Engineer: The target is a DUF4426 domain-containing protein from Oceanospirillaceae: MKWLCAIVSALLMSAVQADQVTQFGQYQLHYNTFESTFLTPEIAHQYGLTRTKGQALLNVAVTTQAAGELPQPQRAIVSAQVTNLLGQIVTLSFITIEEGDSIYYLAPFTKTDDEILKFTVEAKTSADSTPMTVNFQRHFYVD

The starting design is an antibody Fv: VH: QVQLQESGPGLVKPSETLSLTCTVSGFSVSSGLWHWVRQAPGKGLEWLGVIVNGKATLYNTPFTSRLTISVDTSKNQFSLKLSSVTAADTAVYYCARSRRGAFAHWGQGTLVTVSS VL: EIVLTQSPDFQSVTPKEKVTITCRASQWVYSDLHWYQQKPDQSPKLLIKHASTLQSGIPSRFSGSGSGTDFTLTINSLEAEDAATYYCQQDYILRLTFGQGTKLEIK

The predicted pose of the binder on its target:
């Protein structure tokens, strides 16, 4: 794991250490998914999130890096859709979390055991900017 | 318990469609994740795609335009069709079932050669 | 796409020795990594699932460890029948990917 753990360090989520990252010019779109039970009780309570085996979270962050500078957190308008293999689409609702020098966005979603879910994630630096868009599919379990 | 067996022609001409069938016993193909994986001679394993619960399919990106996976529940089979084949599609083709991401059940594999 | 890089590509080993094979993922896969053995002209056989869980019917000389990006398959006291090619596989992110393989031969 690289030193790029700022997104997950503020959540006290011991198992979530490395992000998937996609480069968009000076911006980096960071994203991962993790079990809702990885949330600390304090964060879950503060934001009205449920810690249960049938729920996971999509974590999104944006950083910006100008030439010769360190990466900095970047505010973004984040949206996402989750589609199951039956074609059912859920639009996710994000919560913005700011802790220290970190800005990240969490959205809960439901999952079932041995399920494949498709994600479309968009981030915009302003309402008028071109979206930074990633698509990925992930396999989930319920323990 | 769960057993899988591939069947189909061992020789396919270039530009034609490769067609294989996997016969399943001990479990219904209408439930679970049923995959095709191939291995070119002397090479590693390549995942092609999956059919889930007999309905939904997901294909590996290079194969999206050429690959079709389907199920026949009356015969308890699932099938692969790969169109417009070339010599690069010569491989041993395996059908397999996964649970929680791991492949515990594989067919014996069938060699398909693409040649004039 | 998650690339799995195995090491070594090839190893010639003596029976009863301890053998280790590594698999490194290009991205974090948690414990969604599995190990297979493949003998010539045979289908792959699942050895270890979810990084460290021994598959039913597999001898206890096989073990797996690791999480995140670095994983190890260990054969403690190698037997002649263990000559094969070994693959790691991840299922965290689709498309599913396999390592390039590690071939073990018996001296």
């Amino acid at each position: 794991m690289k030193w790029l753990c700022a997104i997950v360090s503020a959540l006290l989520m011991s198992a979530v250490q490395a992000d998937q990252v996609t480069q968009f010019g000076q911006y980096q779109l960071h994203y991962n998914t993790f079990e809702s039970t990885f949330l600390t009780p304090e964060i879950a309570h503060q934001y009205g999130l449920t810690r249960t085996k049938g729920q996971a979270l999509l974590n999104v962050a944006v950083t910006t890096q100008a030439a010769g500078e360190l990466p900095q957190p970047q505010r973004a308008i984040v949206s996402a859709q989750v589609t199951n293999l039956l074609g059912q689409i859920v639009t996710l609702s994000f919560i913005t979390i700011e802790e220290g020098d970190s800005i990240y966005y969490l959205a809960p979603f439901t999952k079932t055991d041995d399920e494949i879910l498709k994600f479309t994630v968009e981030a915009k630096t302003s309402a008028d900017s071109t979206p930074m868009t990633v698509n990925f599919q992930r396999h989930f379990y319920v323990d | 318990q769960v057993q899988l067996q591939e069947s189909g022609p061992g020789l396919v001409k270039p530009s034609e469609t490769l067609s294989l069938t996997c016969t399943v016993s001990g479990f219904s193909v209408s439930s679970g994740l049923w995959h095709w994986v191939r291995q070119a001679p002397g090479k590693g394993l390549e995942w092609l795609g999956v059919i889930v619960n007999g309905k939904a399919t997901l294909y590996n990106t290079p194969f999206t335009s050429r690959l079709t996976i389907s199920v026949d529940t009356s015969k308890n089979q699932f099938s692969l069709k790969l169109s417009s084949v070339t010599a690069a599609d010569t491989a041993v083709y395996y059908c397999a079932r996964s649970r929680r991401g791991a492949f515990a059940h594989w067919g014996q594999g069938t060699l398909v050669t693409v040649s004039s | 796409e998650i690339v799995l890089t195995q090491s070594p590509d090839f190893q010639s080993v003596t029976p009863k020795e301890k053998v280790t094979i590594t698999c490194r993922a290009s991205q974090w896969v948690y414990s969604d990594l599995h190990w297979y053995q493949q003998k010539p002209d045979q289908s792959p056989k699942l050895l270890i699932k979810h990084a460290s869980t021994l598959q039913s019917g597999i001898p206890s000389r096989f073990s797996g460890s690791g999480s995140g990006t670095d994983f190890t398959l260990t054969i403690n006291s190698l037997e002649a029948e263990d000559a094969a090619t070994y693959y790691c596989q991840q299922d965290y992110i689709l498309r599913l990917t396999f390592g390039q393989g590690t071939k073990l031969e018996i001296k």

How does it sit?

Analyst: Structures and binding effects here are all computed, not measured. Numbering runs sequentially along each chain, and residues without a VH or VL label are the target's.

VH Arg100 forms salt bridges with Asp113 and Asp143 and lies against Tyr141. CDR-L3 follows the target strand from Gln137 to His139, while VL Asp32 pairs with Arg138. VH Val52 and VH Ala56 cover Leu85.

Engineer: Does VL Leu96Phe, in CDR-L3, give better affinity than the start?

Analyst: No, predicted affinity is poorer. The leucine has no consistent target contact, and the variant cannot be placed reliably, so contacts don't explain the drop.

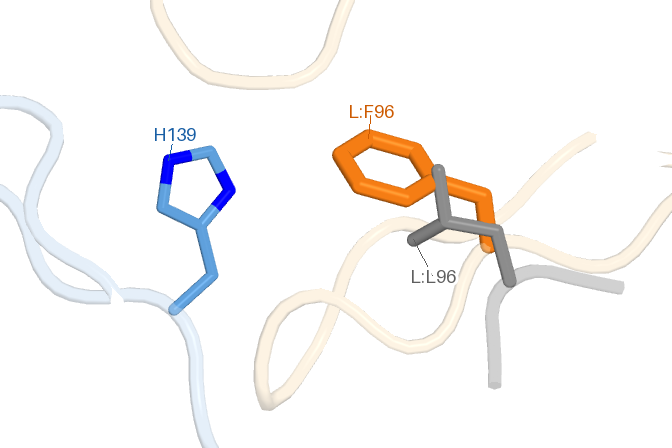
VL Leu96Phe near His139, overlaid on the earlier pose, with the old side chain gray, the new one orange and the target blue. In every panel, a dashed line is a polar contact in that particular model; a bond that most other predictions lack is treated as absent in the text.

Engineer: Is VH Gly101Gln/VL Trp28His expected to enhance or reduce affinity?

Analyst: It is expected to reduce it. The CDR-H3 glycine grazes Asp114, His139 and Tyr141, and the CDR-L1 tryptophan rests on Ala18. Crowding or lost nonpolar contact could matter, but the new pose is uncertain.

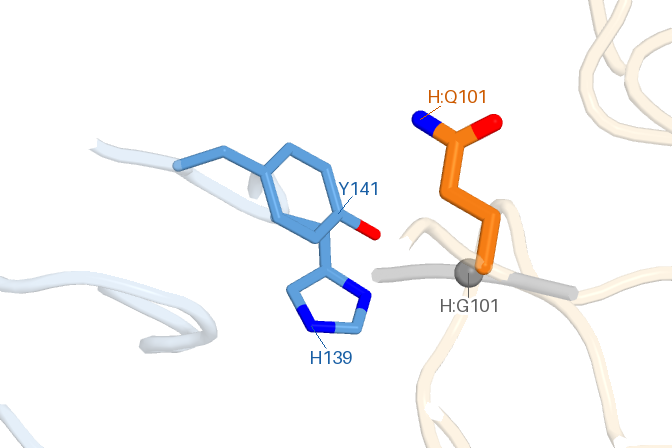
VH Gly101Gln beside His139 and Tyr141.

Engineer: What happens to binding with VH Leu33Ile/VL Asp91Asn?

Analyst: Predicted binding gets weaker. The CDR-H1 leucine touches Asp114, and the CDR-L3 aspartate hydrogen-bonds to His139 and Tyr141. Neutral asparagine may accept those bonds less well, though no dependable pose confirms it.

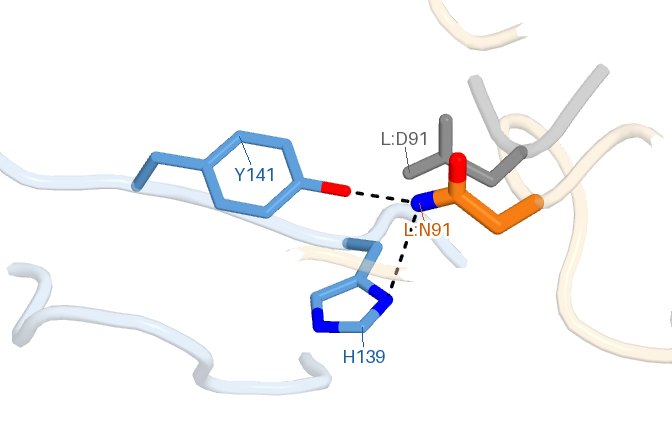
VL Asp91Asn beside His139 and Tyr141.

Engineer: Does VL Trp28Ser/Ile93Ser improve on the start's affinity?

Analyst: No, modelled affinity is poorer. The serines replace the ring over Ala18 and a CDR-L3 isoleucine that skims Gln20 and Phe136 through Arg138. Their own contacts are unresolved, so neither takes the blame alone.

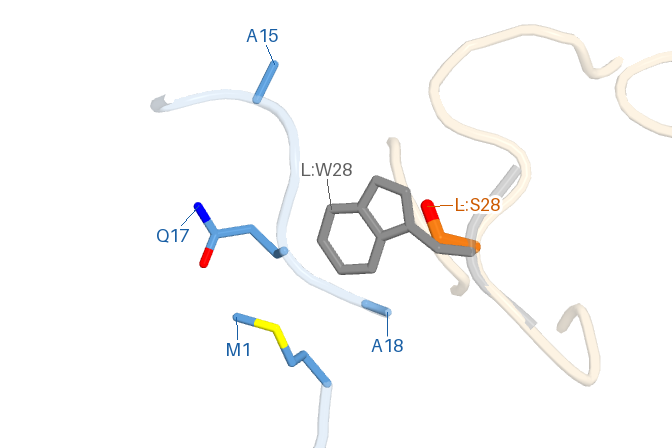
VL Trp28Ser overlaid on the earlier pose, near Gln17 and Ala18.

Engineer: Should VH Leu33Tyr/Arg100His enhance or reduce affinity?

Analyst: A reduction is expected. Tyrosine adds bulk by Asp114, while histidine, shorter and mostly neutral, seems a poor substitute for the CDR-H3 arginine between Asp113 and Asp143. That is inference, as no reliable pose emerges.

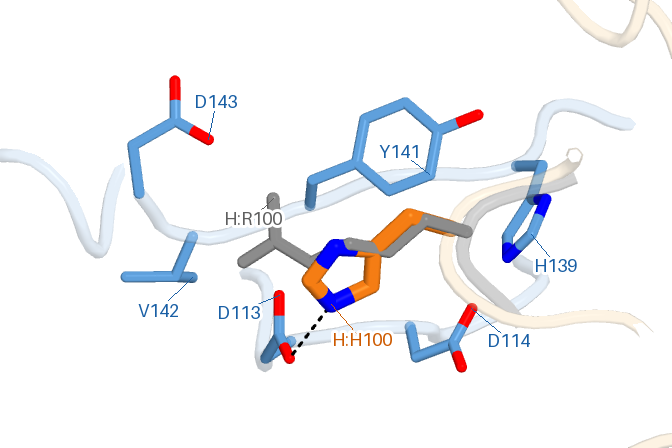
VH Arg100His among Asp113, Asp114, Tyr141 and Asp143.

Engineer: What if we go with VL Tyr30Ile/Leu94Ala?

Analyst: Predicted binding improves, making this the current lead. In CDR-L1, tyrosine's glancing contacts, including Phe34 and Phe38, give way to isoleucine brushing Arg138. In CDR-L3, alanine keeps leucine's contacts with Ile116 and Gln137 and its backbone hydrogen bond to Gln137, so the larger side chain appears unnecessary. Either substitution could supply the gain.

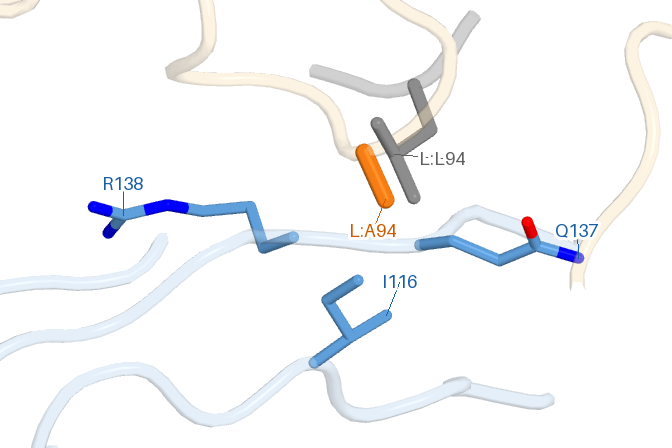
VL Leu94Ala beside Ile116, Gln137 and Arg138.

Engineer: Does VH Arg100His alone give better affinity than the current lead?

Analyst: No, computed affinity is poorer. Arginine bridges Asp113 and Asp143 and leans on Tyr141. Histidine's placement is uncertain, but the isolated substitution suggests these acidic loops favor arginine's charge and reach.

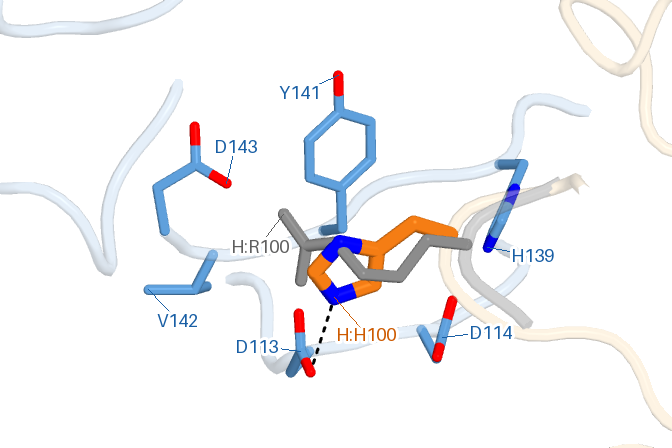
VH Arg100His with Asp113, Tyr141 and Asp143.

Engineer: Is VH Ala56Phe/VL Trp28Ile likely to be enhancing or reducing?

Analyst: It is expected to be strongly reducing. The CDR-H2 alanine meets Leu85, where phenylalanine might not fit, and isoleucine removes the broad ring over Ala18. Without a trustworthy pose, both explanations stay open.

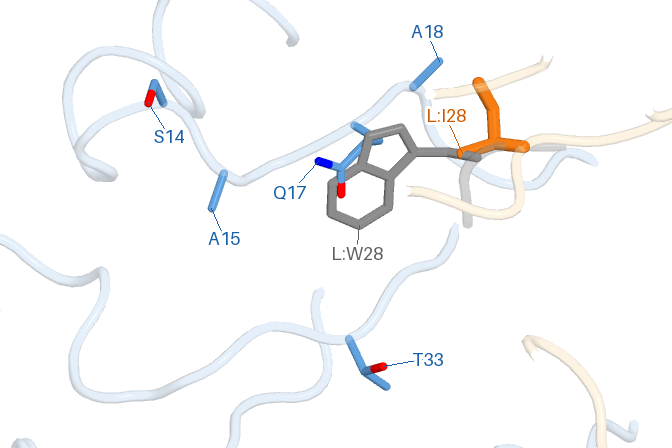
VL Trp28Ile near Gln17, Ala18 and Thr33.

Engineer: How does binding respond to VL Asp91Ile/Tyr92Trp?

Analyst: It is predicted to get much weaker. Isoleucine cannot reproduce aspartate's hydrogen bonds to His139 and Tyr141. The tyrosine lies along Arg138 and pairs backbones with His139, which bulkier tryptophan might disturb. The resulting arrangement is unclear.

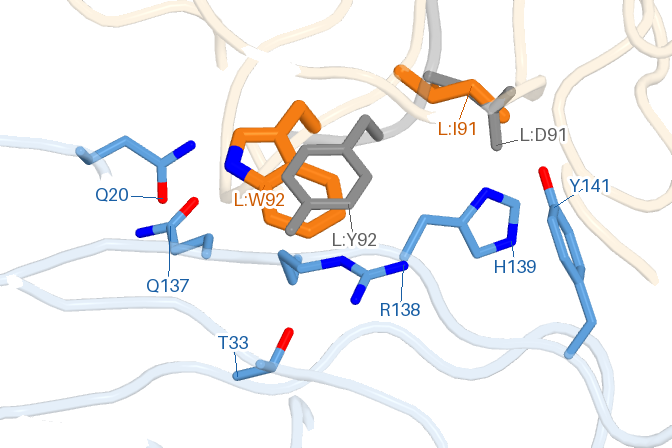
VL Asp91Ile/Tyr92Trp overlaid on the earlier pose, near Arg138, His139 and Tyr141.

Engineer: Does VL Asp91Glu/Ile93Val beat the current lead's affinity?

Analyst: No, predicted affinity is poorer. Glutamate bonds to Tyr141 but not His139, and valine only grazes Gln137. Also gone are the VL Asp32 salt bridge to Arg138 and the backbone bonds linking VH Arg100 to Tyr141 and VL Tyr92 to His139. The longer acid may displace this network.

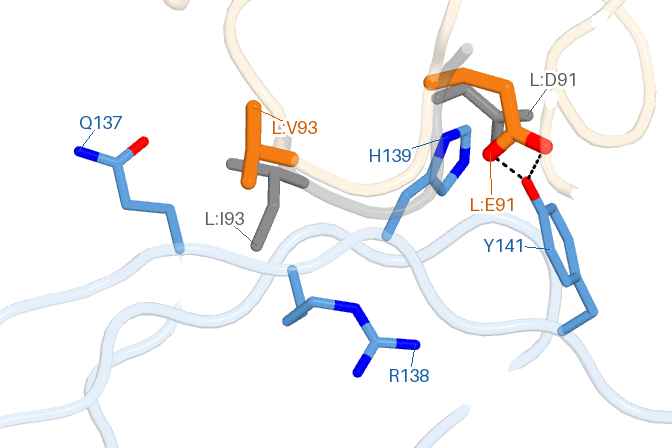
VL Asp91Glu/Ile93Val beside Gln137, His139 and Tyr141.

Engineer: Would VL Ile93Ser/Leu96Phe enhance or reduce affinity?

Analyst: It is expected to enhance it, and both join the current lead. Serine lightly touches Gln137 through His139, and phenylalanine settles against His139, where leucine has no steady hold. VL Asp32 loses its Arg138 salt bridge. Since this phenylalanine fares worse in the starting design, any benefit may depend on smaller neighbors at VL 93 or 94.

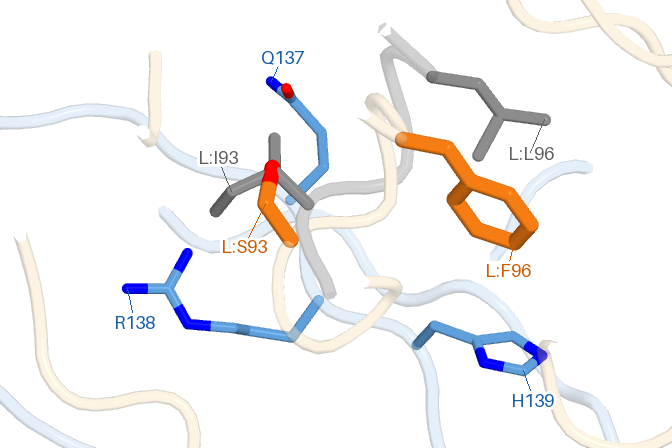
VL Ile93Ser/Leu96Phe along Gln137, Arg138 and His139.

Engineer: What happens with VL His50Ala/Tyr92Gln?

Analyst: Modelled binding gets far weaker. Alanine loses the CDR-L2 histidine's contact with Tyr141. Glutamine retains the backbone bond to His139 but drops tyrosine's hydrogen bonds to Thr33 and its packing against Arg138. A new backbone bond between VL Asp91 and His139 apparently cannot offset losing both rings.

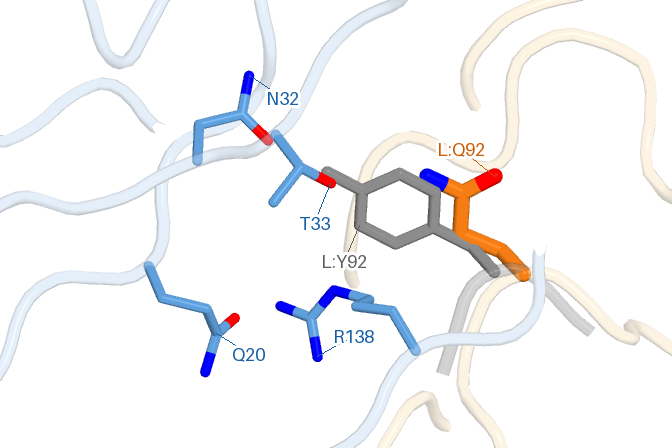
VL Tyr92Gln near Thr33 and Arg138.

Engineer: Does VL Ile30Tyr give better affinity than the current lead?

Analyst: Yes, predicted affinity is better, so the starting tyrosine returns and is carried forward. Isoleucine now touches Phe38, whereas tyrosine spans Phe34 and Phe38, plausibly a better match for that aromatic patch. VL Asp32 also gains a hydrogen bond to Tyr141.

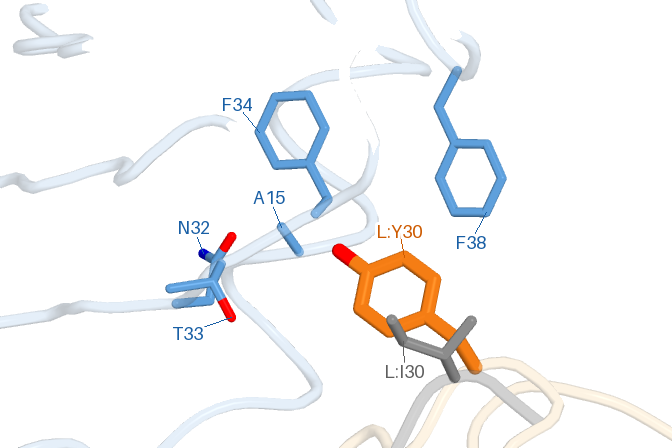
VL Ile30Tyr beside Phe34 and Phe38.

Engineer: Is VL His50Ala/Ser93Thr expected to raise or lower affinity?

Analyst: It is expected to lower it sharply. Threonine keeps serine's faint contacts and VH Arg100 regains its Asp143 salt bridge, but alanine again gives up Tyr141. That points toward VL His50 mattering, although no design changes it alone.

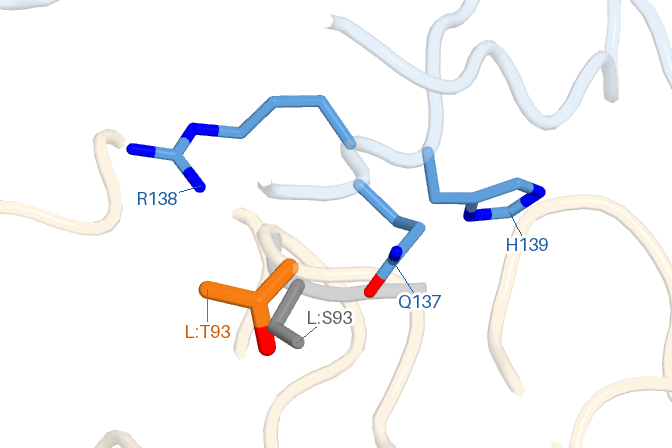
VL Ser93Thr along Gln137, Arg138 and His139.

Engineer: What does VH Arg100His/VL Ala94Glu do to binding?

Analyst: Computed binding gets much weaker. Histidine hydrogen-bonds to Asp113 and Asp143 but lacks arginine's Asp113 salt bridge. Glutamate puts a charge beside nonpolar Ile116 and loses the Arg138 contact and Gln137 backbone bond. VH Val52 also leaves Leu85 and VL Tyr30 leaves Phe38, suggesting a wider shift.

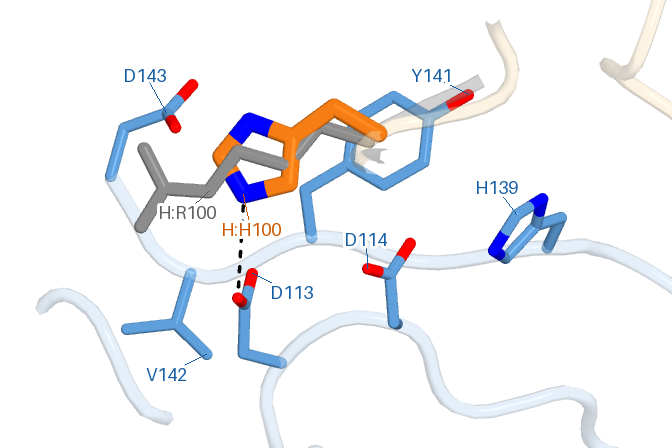
VH Arg100His beside Asp113, Asp114, Tyr141 and Asp143.

Engineer: Does VL Asp32Ile, in CDR-L1, give better affinity?

Analyst: No, predicted affinity is about equal, and the current lead stays. Nonpolar contact with Tyr141 replaces a hydrogen bond. VH Arg100 gains bonds to Tyr141 and Asp143, while VH Arg99 loses salt bridges to Asp113 and Asp114, so the changes may cancel.

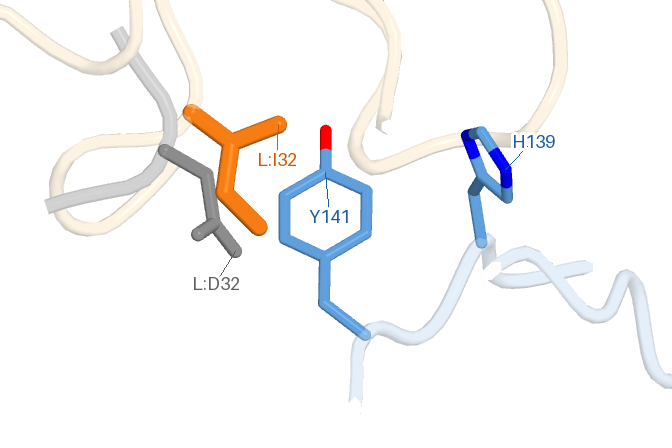
VL Asp32Ile near His139 and Tyr141.

Engineer: Which design ranks highest overall?

Analyst: The one carrying VL Ile93Ser/Leu94Ala/Leu96Phe is predicted to bind far better than the start, with moderate confidence in its interface: VH: QVQLQESGPGLVKPSETLSLTCTVSGFSVSSGLWHWVRQAPGKGLEWLGVIVNGKATLYNTPFTSRLTISVDTSKNQFSLKLSSVTAADTAVYYCARSRRGAFAHWGQGTLVTVSS VL: EIVLTQSPDFQSVTPKEKVTITCRASQWVYSDLHWYQQKPDQSPKLLIKHASTLQSGIPSRFSGSGSGTDFTLTINSLEAEDAATYYCQQDYSARFTFGQGTKLEIK

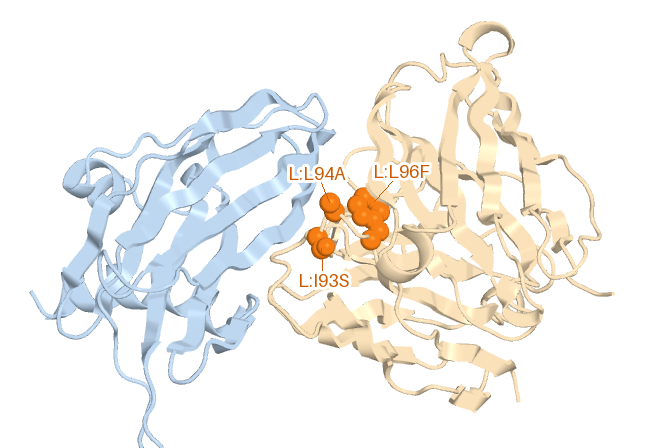
The final complex, target pale blue and binder pale orange, with VL Ile93Ser/Leu94Ala/Leu96Phe as orange spheres.

Engineer: What does this target want from a binder?

Analyst: The predictions favor arginine at VH 100, joined by VH Arg99, facing the acidic patch around Asp113. They favor rings in VL: Tyr30 against target Phe34 and Phe38 and, on evidence from paired substitutions, VL Trp28 at Ala18, VL His50 at Tyr141 and VL Tyr92 at Arg138.

Along the Gln137 to His139 strand, they favor a short acid at VL 91, intact backbone hydrogen bonds, and small residues at VL 93 and 94 combined with phenylalanine at VL 96. VL 32 accepts aspartate or isoleucine.

They disfavor histidine at VH 100 and phenylalanine at VL 96 with the original bulky neighbors. Less certainly, they argue against removing those rings, replacing VL Asp91, charging VL 94, or enlarging VH Ala56 or VH Gly101.